# Designing a minibinder for a Naegleria Rab GTPase

The target is a Rab family small GTPase from Naegleria.

Target sequence: MSDIRGSERFIKAITIGNSSVGKSSLVRRWCGEDISSSLPATIGVDFRYREITLDDRTIKVSLFDTAGSEKFESLTQSYYRGSKIAFIVYDVTKKNSLEACNTWLNSLYKVVDREDVVVVLIGNKTDDVSLRKVTYQEGETFAKDHNIPLFFETSSLSNSNTELAFFEAVRKAYNIMISKQLSSSSTIQLSSKVFMQESLTKKTSCGC

Starting binder: MSAEEREKAEIESLFRMMKKFIKSLAKYLKNDNPKKAERILKKLKELEKLYEAYKKENNEESLEKFAKEMREFLLDTF

Predicted starting complex, target first:
């Protein structure tokens, strides 16, 4: 018996941001692939997936990138729909790419409710300090001003923040999904127990 | 490897990966949303026919037909 529906083992993640900020290379790194690979231009969307273990459960994360698909303007709603994680990427060497993140964030929220998606702001291309135009504090302030819960800077020289950004995004999205399932599966039996005691005993089996 | 050969390999790899993920997804949807599971498996069958036609005909028209349907399937299903 499981309290968790099977569909909650799947998390959709998308990448958004200006072209050339490094979205495709981040996705390839998260999936352990050669960063020189390219998406099929004729298809116009890239899809990869990665498995991660949380609470002894295998979670399958689908990862979408549209680095070549901006020319397919009709894709916007379908691309965003159902996403539980949105990685918004800017290039720390291009100040306008951070400014554009406001536009990308607004486009996301036209389709997905703020409560249903974990937004992660990523300042990419920190490798060359002499080319930096966006400070860490500017990125951090942008995240705070827009209520973005996760902010990371990443570089091609170190994968530690790249992996950390992915792990923390998935963990947070998974915890939100589990929390919502427990609330909605607590019908009369579990709801009355929680309401009466506040102990949050999870004794009700899912109605399957 | 030529640019054309590389793109064909990339399309095949992407389609293979998508099929594997879709079959896994349909298995998990069976109890929660069996109509959706049935629908996506039916669409996968249709897409497989388009892929085989593209492989057999090896022309721009069959490729564009497959690519359009694959793109829509990826975006609508996930």
């Amino acid at each position: 018996m499981s309290d968790i529906r099977g569909s909650e083992r799947f998390i959709k993640a998308i990448t958004i941001g200006n072209s050339s900020v490094g979205k495709s290379s981040l996705v390839r790194r998260w999936c352990g692939e050669d960063i020189s690979s390219s998406l099929p231009a004729t298809i116009g969307v890239d899809f990869r997936y990665r498995e991660i273990t949380l609470d002894d459960r295998t979670i399958k994360v689908s990862l979408f990138d549209t680095a070549g698909s901006e020319k397919f303007e009709s894709l916007t709603q379908s691309y965003y729909r159902g996403s539980k994680i949105a990685f918004i990427v800017y290039d720390v060497t291009k100040k306008n790419s951070l400014e554009a993140c406001n536009t990308w964030l607004n486009s996301l929220y036209k389709v997905v409710d703020r409560e249903d998606v974990v937004v992660v702001l990523i300042g990419n291309k920190t490798d060359d300090v002499s080319l930096r135009k966006v400070t860490y504090q500017e990125g951090e302030t942008f995240a705070k001003d827009h209520n973005i819960p996760l902010f990371f800077e990443t570089s091609s020289l170190s994968n530690s923040n790249t992996e950390l950004a992915f792990f923390e995004a998935v963990r947070k999205a998974y915890n939100i999904m589990i929390s919502k399932q427990l609330s909605s599966s607590s019908t009369i039996q579990l709801s009355s127990k929680v309401f009466m005691q506040e102990s949050l005993t999870k004794k009700t089996s899912c109605g399957c | 490897m030529s640019a054309e050969e590389r793109e064909k390999a990339e399309i095949e790899s992407l389609f293979r990966m998508m099929k594997k993920f879709i079959k896994s997804l349909a298995k998990y949807l069976k109890n929660d949303n069996p109509k959706k599971a049935e629908r996506i498996l039916k669409k996968l069958k249709e897409l497989e026919k388009l892929y085989e036609a593209y492989k057999k005909e090896n022309n721009e028209e069959s490729l564009e037909k497959f690519a359009k349907e694959m793109r829509e399937f990826l975006l609508d299903t996930f």

All structures and mutation effects here come from computation, not from experiment.

## E10->Q + M17->R + S24->E + Y28->E

What happens when charges are rearranged along the binder's helix 1? Predicted binding is stronger. M17 lay against target F47, R48 and Y49; R17 forms a salt bridge with target D46 and hydrogen-bonds to the F47 backbone, despite the nearby positive R48. E24 and E28 gain salt bridges to target K60 and R9, while Q10 keeps the contacts of E10. Charge pairing probably explains the joint gain. This variant becomes the template, the best design so far, on which further mutations are made.

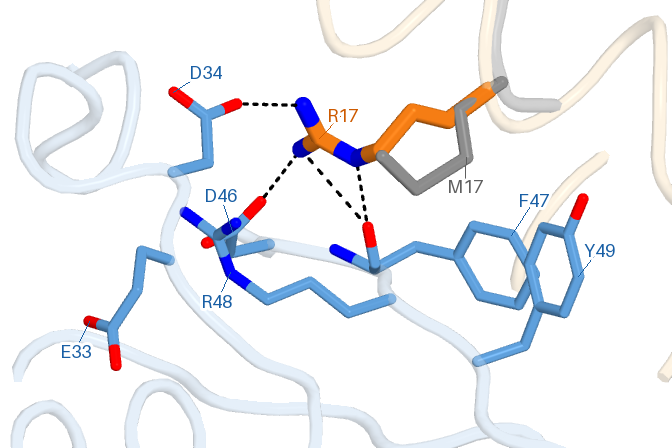
M17->R is shown near target D46, F47 and R48, with the old side chain gray, the new one orange and target residues blue. Only one of the repeated predictions is pictured each time, with dashes for its possible hydrogen bonds; the description keeps to bonds found in a majority of the models.

## Q10->R + F21->H + E24->N + E28->F

Can helix 1 trade two acids and its central phenylalanine while gaining an arginine? The variant comes out behind in the prediction. H21 still touches target F10, F47 and Y49, but its polar ring may suit them less well. The salt bridges to target K60 and R9 also disappear.

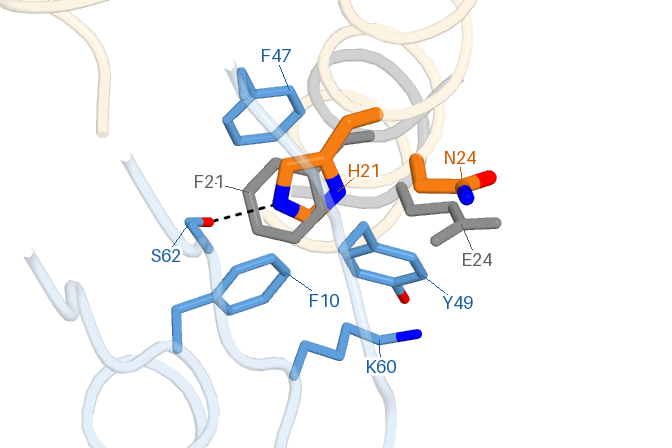
F21->H + E24->N is shown with target F10, F47, Y49, K60 and S62.

## E24->N + M70->F + L75->Y

What about two rings on helix 3, with an amide at 24? The combination is predicted to be harmful. F70 settles against target I43, but the pose shifts, Y75 gives up the leucine's contacts with target V45 and L75, and neutral N24 cannot keep the salt bridge to target K60.

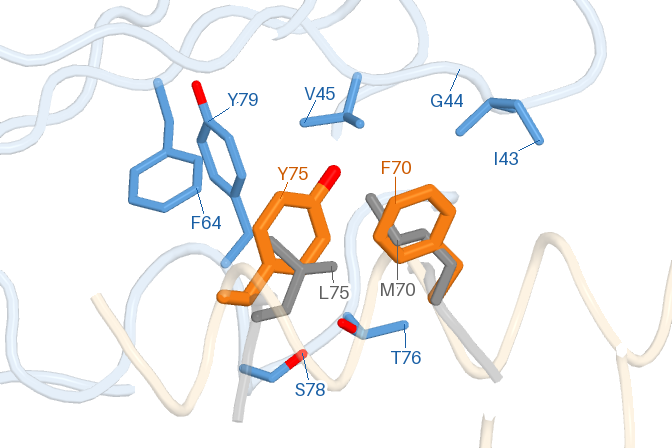
L75->Y + M70->F appears beside target I43, V45, F64 and Y79.

## Q10->M + S13->A + K20->M + D32->N

Does it matter if helix 1 becomes less polar? These mutations are predicted to be harmless, though the template stays. M10 touches target S38 and P40 without glutamine's hydrogen bond, and N32 lets go of target R5 and G6, suggesting that these contacts contribute little. Binder positions 13 and 20 hardly engage either way.

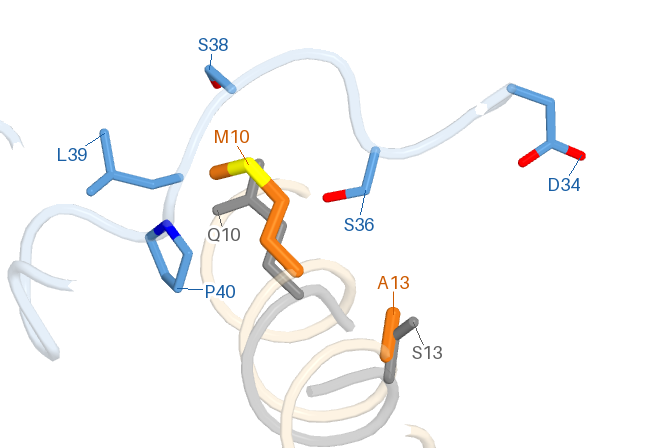
Q10->M + S13->A is drawn with target S38, L39 and P40.

## E7->Q + L14->F + E28->R + L75->N

How does the binder fare with two acids and two leucines replaced? Predicted binding is much weaker. R28 faces target R9 with a like charge, and polar N75 exchanges most of the leucine's hydrophobic contacts for hydrogen bonds to target S78 and R81. Either could be costly. F14 retains the old contacts and adds target D46.

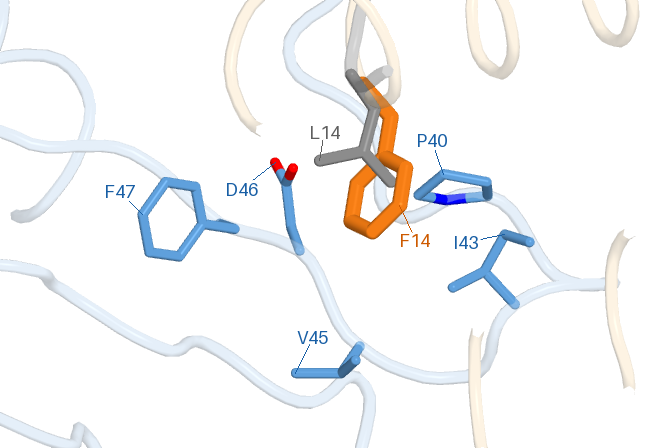
L14->F is shown among target P40, I43, D46 and F47.

## R17->K + M18->I + L63->I + A67->I

Can lysine stand in for arginine, alongside three new isoleucines? This variant falls far behind in the prediction. K17 keeps the charge but loses the bonds to target D46 and F47, so arginine's reach and branched tip may matter. I63 also leaves target T42, although I67 adds contact with target I43.

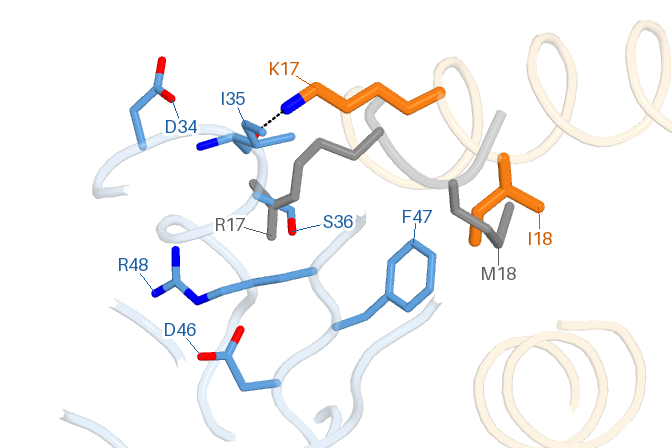
R17->K + M18->I appears with target I35, S36, D46 and F47.

## R17->K + L25->K + L74->R

What if that lysine comes with two leucines turned positive? The set is predicted to be very harmful. No reliable pose emerges, so the new contacts are unknown. In the template, L25 covers target F10 and L74 covers target F47 and F64, where burying charges is probably expensive.

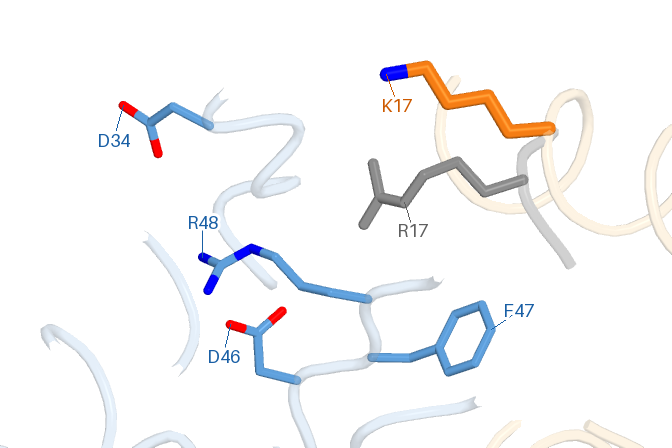
R17->K is drawn near target D46, F47 and R48.

## R17->H + L63->Y + F78->Y

How do a histidine on helix 1 and two tyrosines toward the binder's end perform? Predicted binding is far weaker. Y63 and Y78 hydrogen-bond to target T42 and S62, respectively, but Y78 leaves target F47 and F64, and H17 rests on target I35 instead of pairing with D46. The new bonds apparently cannot repay those losses.

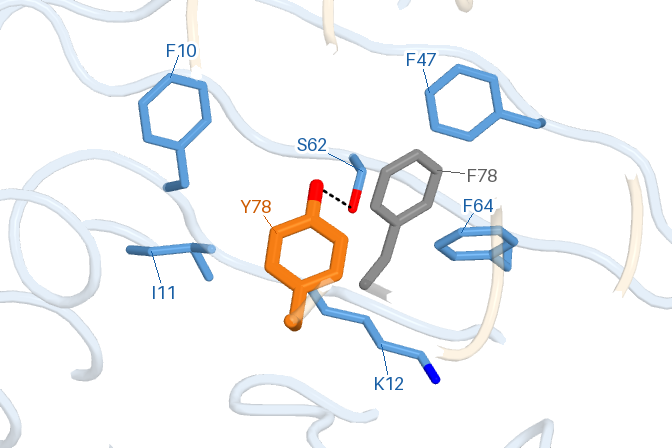
F78->Y is shown with target F10, K12, F47, S62 and F64.

## M70->Y + R71->Y + L74->M

What does remodelling helix 3 do? It comes out level in the prediction and is not carried forward. Y71 lacks arginine's hydrogen bonds to the target backbone at T42 and I43, but Y70 bonds to that of V45, perhaps compensating. M74, still hydrophobic, maintains contact with target F47 and F64.

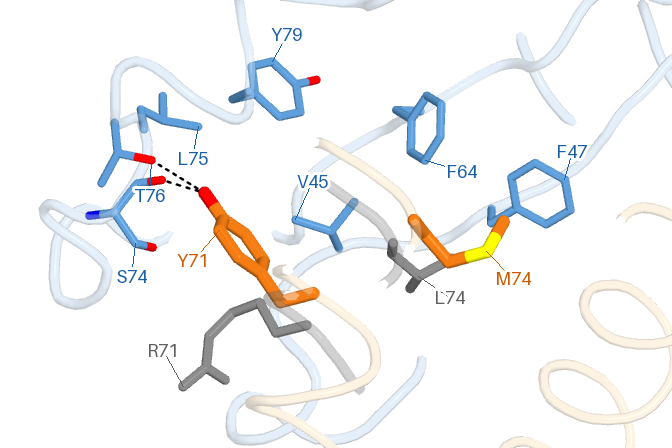
R71->Y + L74->M appears beside target V45, F47, F64 and L75.

## R17->F + E24->D + L25->F + D32->L

Would a greasier helix 1 with a shorter acid suit this target? Predicted binding is weaker. Neither F17 nor D24 holds a lasting contact, so the salt bridges to target D46 and K60 vanish; aspartate may be too short. F25 stays on target F10, as leucine did.

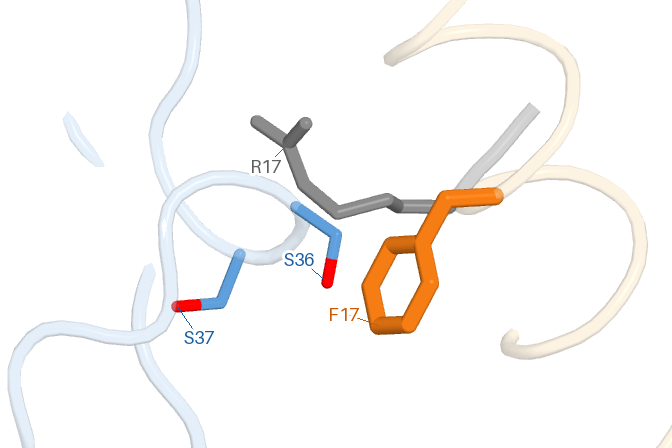
R17->F is shown near target S36 and S37, with the old binder overlaid on the new pose.

## R17->L + E24->F + E28->D

Suppose two charged residues turn hydrophobic and a third is shortened: what follows? The variant lands far behind in the prediction. The binder adopts a different pose, with L17 against target V45, F64 and Y79, and F24 against target F47 and Y49. This packing seems a poor substitute for the salt bridges these positions lose.

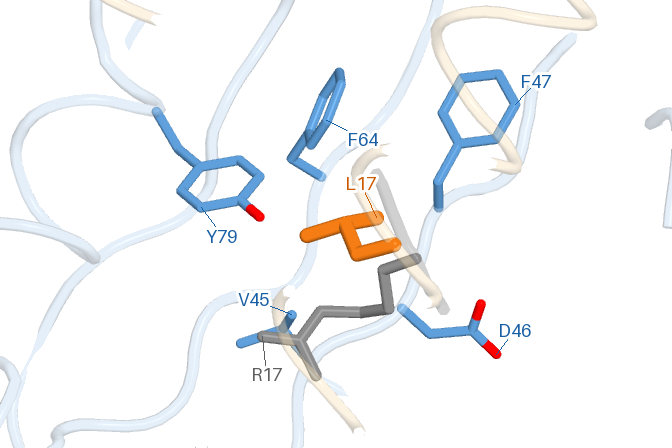
R17->L is shown among target V45, F47, F64 and Y79, with the old binder overlaid on the new pose.

## E7->V + R17->N + D32->Q + F78->L

What comes of removing charges from helix 1 and trimming the last residue? Together these mutations are predicted to be harmful. V7 cannot make glutamate's hydrogen bonds to target A41 and T42, N17 loses target D46, and Q32 disengages. L78 still meets target F47 but no longer F64.

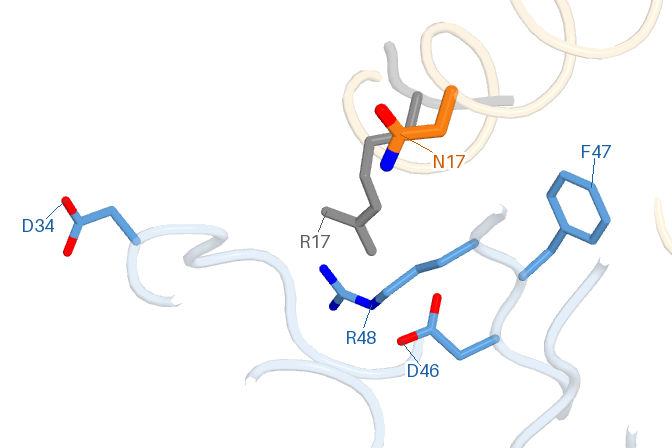
R17->N is drawn with target D46, F47 and R48.

## Q10->L + I11->F + K20->W + F78->V

And if helix 1 gains hydrophobic bulk while the last residue shrinks? Predicted binding is about the same, so the template stands. F11 reaches target I43 and W20 lies on target Y49 and K60, while L10 loses a hydrogen bond to target S38. V78 preserves contact with target F47 and F64, suggesting that a ring is optional there.

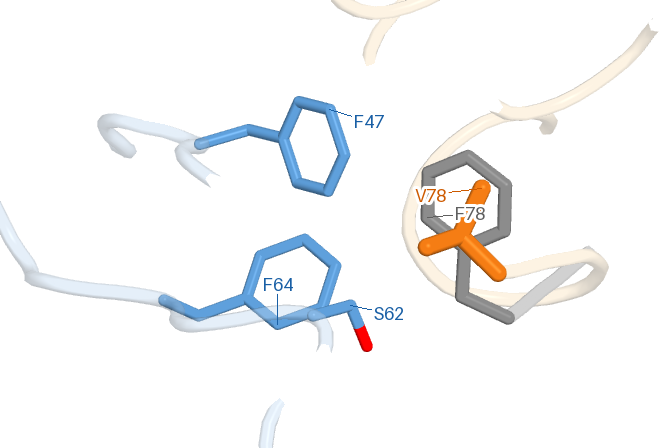
F78->V appears beside target F47, S62 and F64.

## L25->F + D32->E + D76->E

Do a ring at 25 and two longer acids make a difference? They are predicted to be harmless, but bring no gain and are not kept. E32 adds hydrogen bonding to target S7, and F25 touches target S7 as well as F10. Meanwhile E28 loses its salt bridge to target R9, possibly cancelling the benefit.

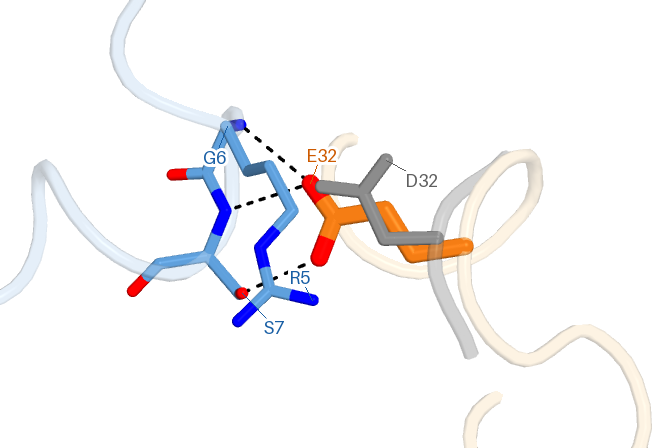
D32->E is shown with target R5, G6 and S7.

## I22->T + L25->Y + N33->D

What about two hydroxyl groups on helix 1 and an acid in the following loop? The combination is predicted to be helpful and becomes the new template. Y25 rests on target F10 as L25 did, and binder positions 22 and 33 make no stable target contact before or after. The contacts do not explain this gain.

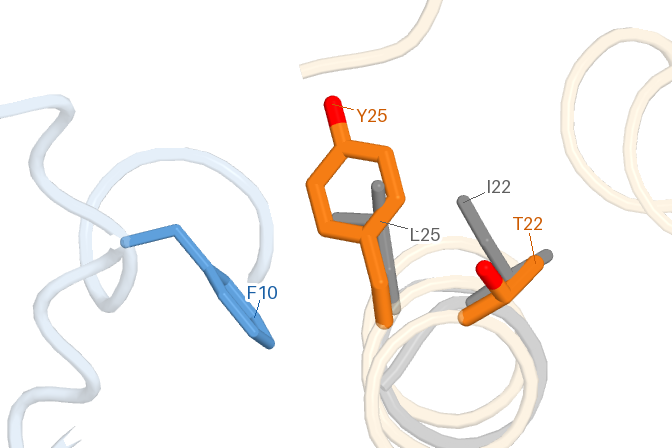
L25->Y + I22->T is drawn with target F10.

## E24->L + L74->K + L75->K

Can helix 3 carry two more lysines while helix 1 sheds an acid? Predicted binding is much weaker than for the new template. K74 bonds to the target backbone but abandons target F47 and F64, and K75 loses target F64 and L75. Charges probably suit this hydrophobic patch poorly. L24 also forfeits the salt bridge to target K60.

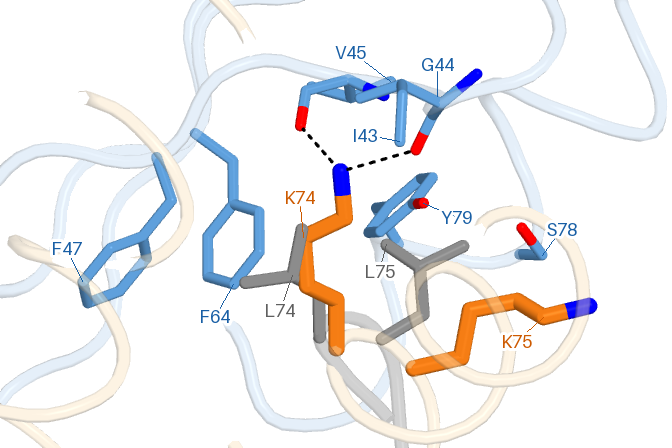
L75->K + L74->K appears among target V45, F47, F64 and Y79.

## R17->E + R71->M + L75->K

What results from reversing the charge at 17 and moving a positive charge along helix 3? The variant comes out far behind in the prediction. E17 loses target D46 and sits near the similarly negative target E33. M71 drops arginine's hydrogen bonds to the target backbone, and K75 again misses target F64.

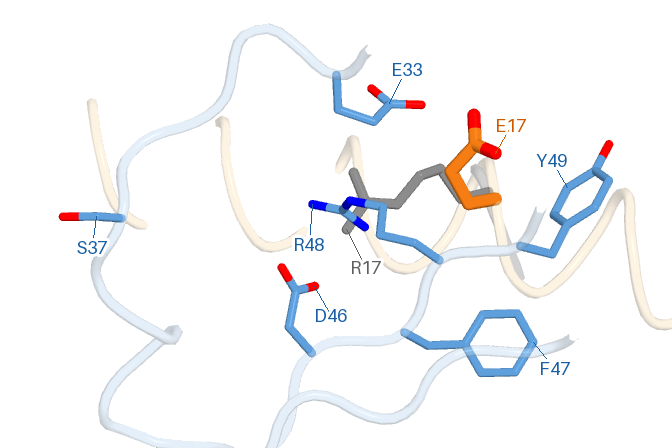
R17->E is shown near target E33, D46, F47 and R48.

## What this target wants from a binder

The best design carries E10->Q + M17->R + S24->E + Y28->E together with I22->T + L25->Y + N33->D, and its predicted binding is much stronger than the starting binder's.

Final binder: MSAEEREKAQIESLFRRMKKFTKEYAKELKNDDPKKAERILKKLKELEKLYEAYKKENNEESLEKFAKEMREFLLDTF

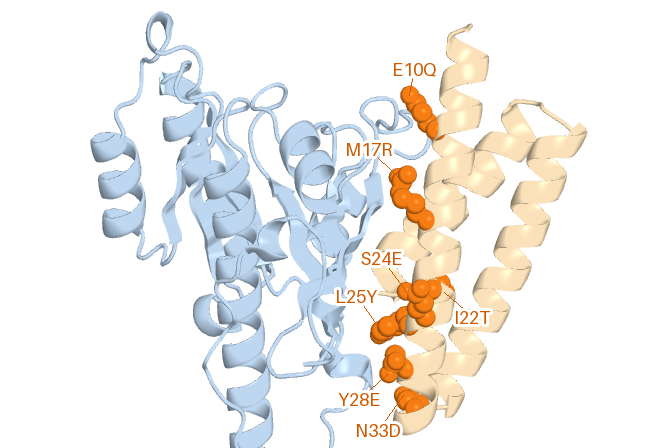
The final complex shows the target in pale blue and the binder in pale orange, with side chains that differ from the start as orange spheres.

The predictions favor a hydrophobic core bordered by matched charges, although mutations always come in groups, so each position's role is inferred. In the core, binder L14, F21, L74 and F78 gather around target F47, Y25 covers target F10, and binder L75 meets target F64 and Y79. Methionine at 74 and valine at 78 appear tolerable, whereas every variant replacing leucine at 75 falls behind.

Along helix 1, the predictions favor arginine at 17 for target D46, and glutamates at 24 and 28 for target K60 and R9. Every variant replacing one of these loses ground, even when the charge is preserved. The hydrogen bonds from binder positions 7, 10, 32 and 71 seem more negotiable.

The predictions argue against positive charges at 74 and 75, like charges facing each other at 17 or 28 without a salt bridge to offset them, and trading the helix 1 salt bridges for extra hydrophobic bulk.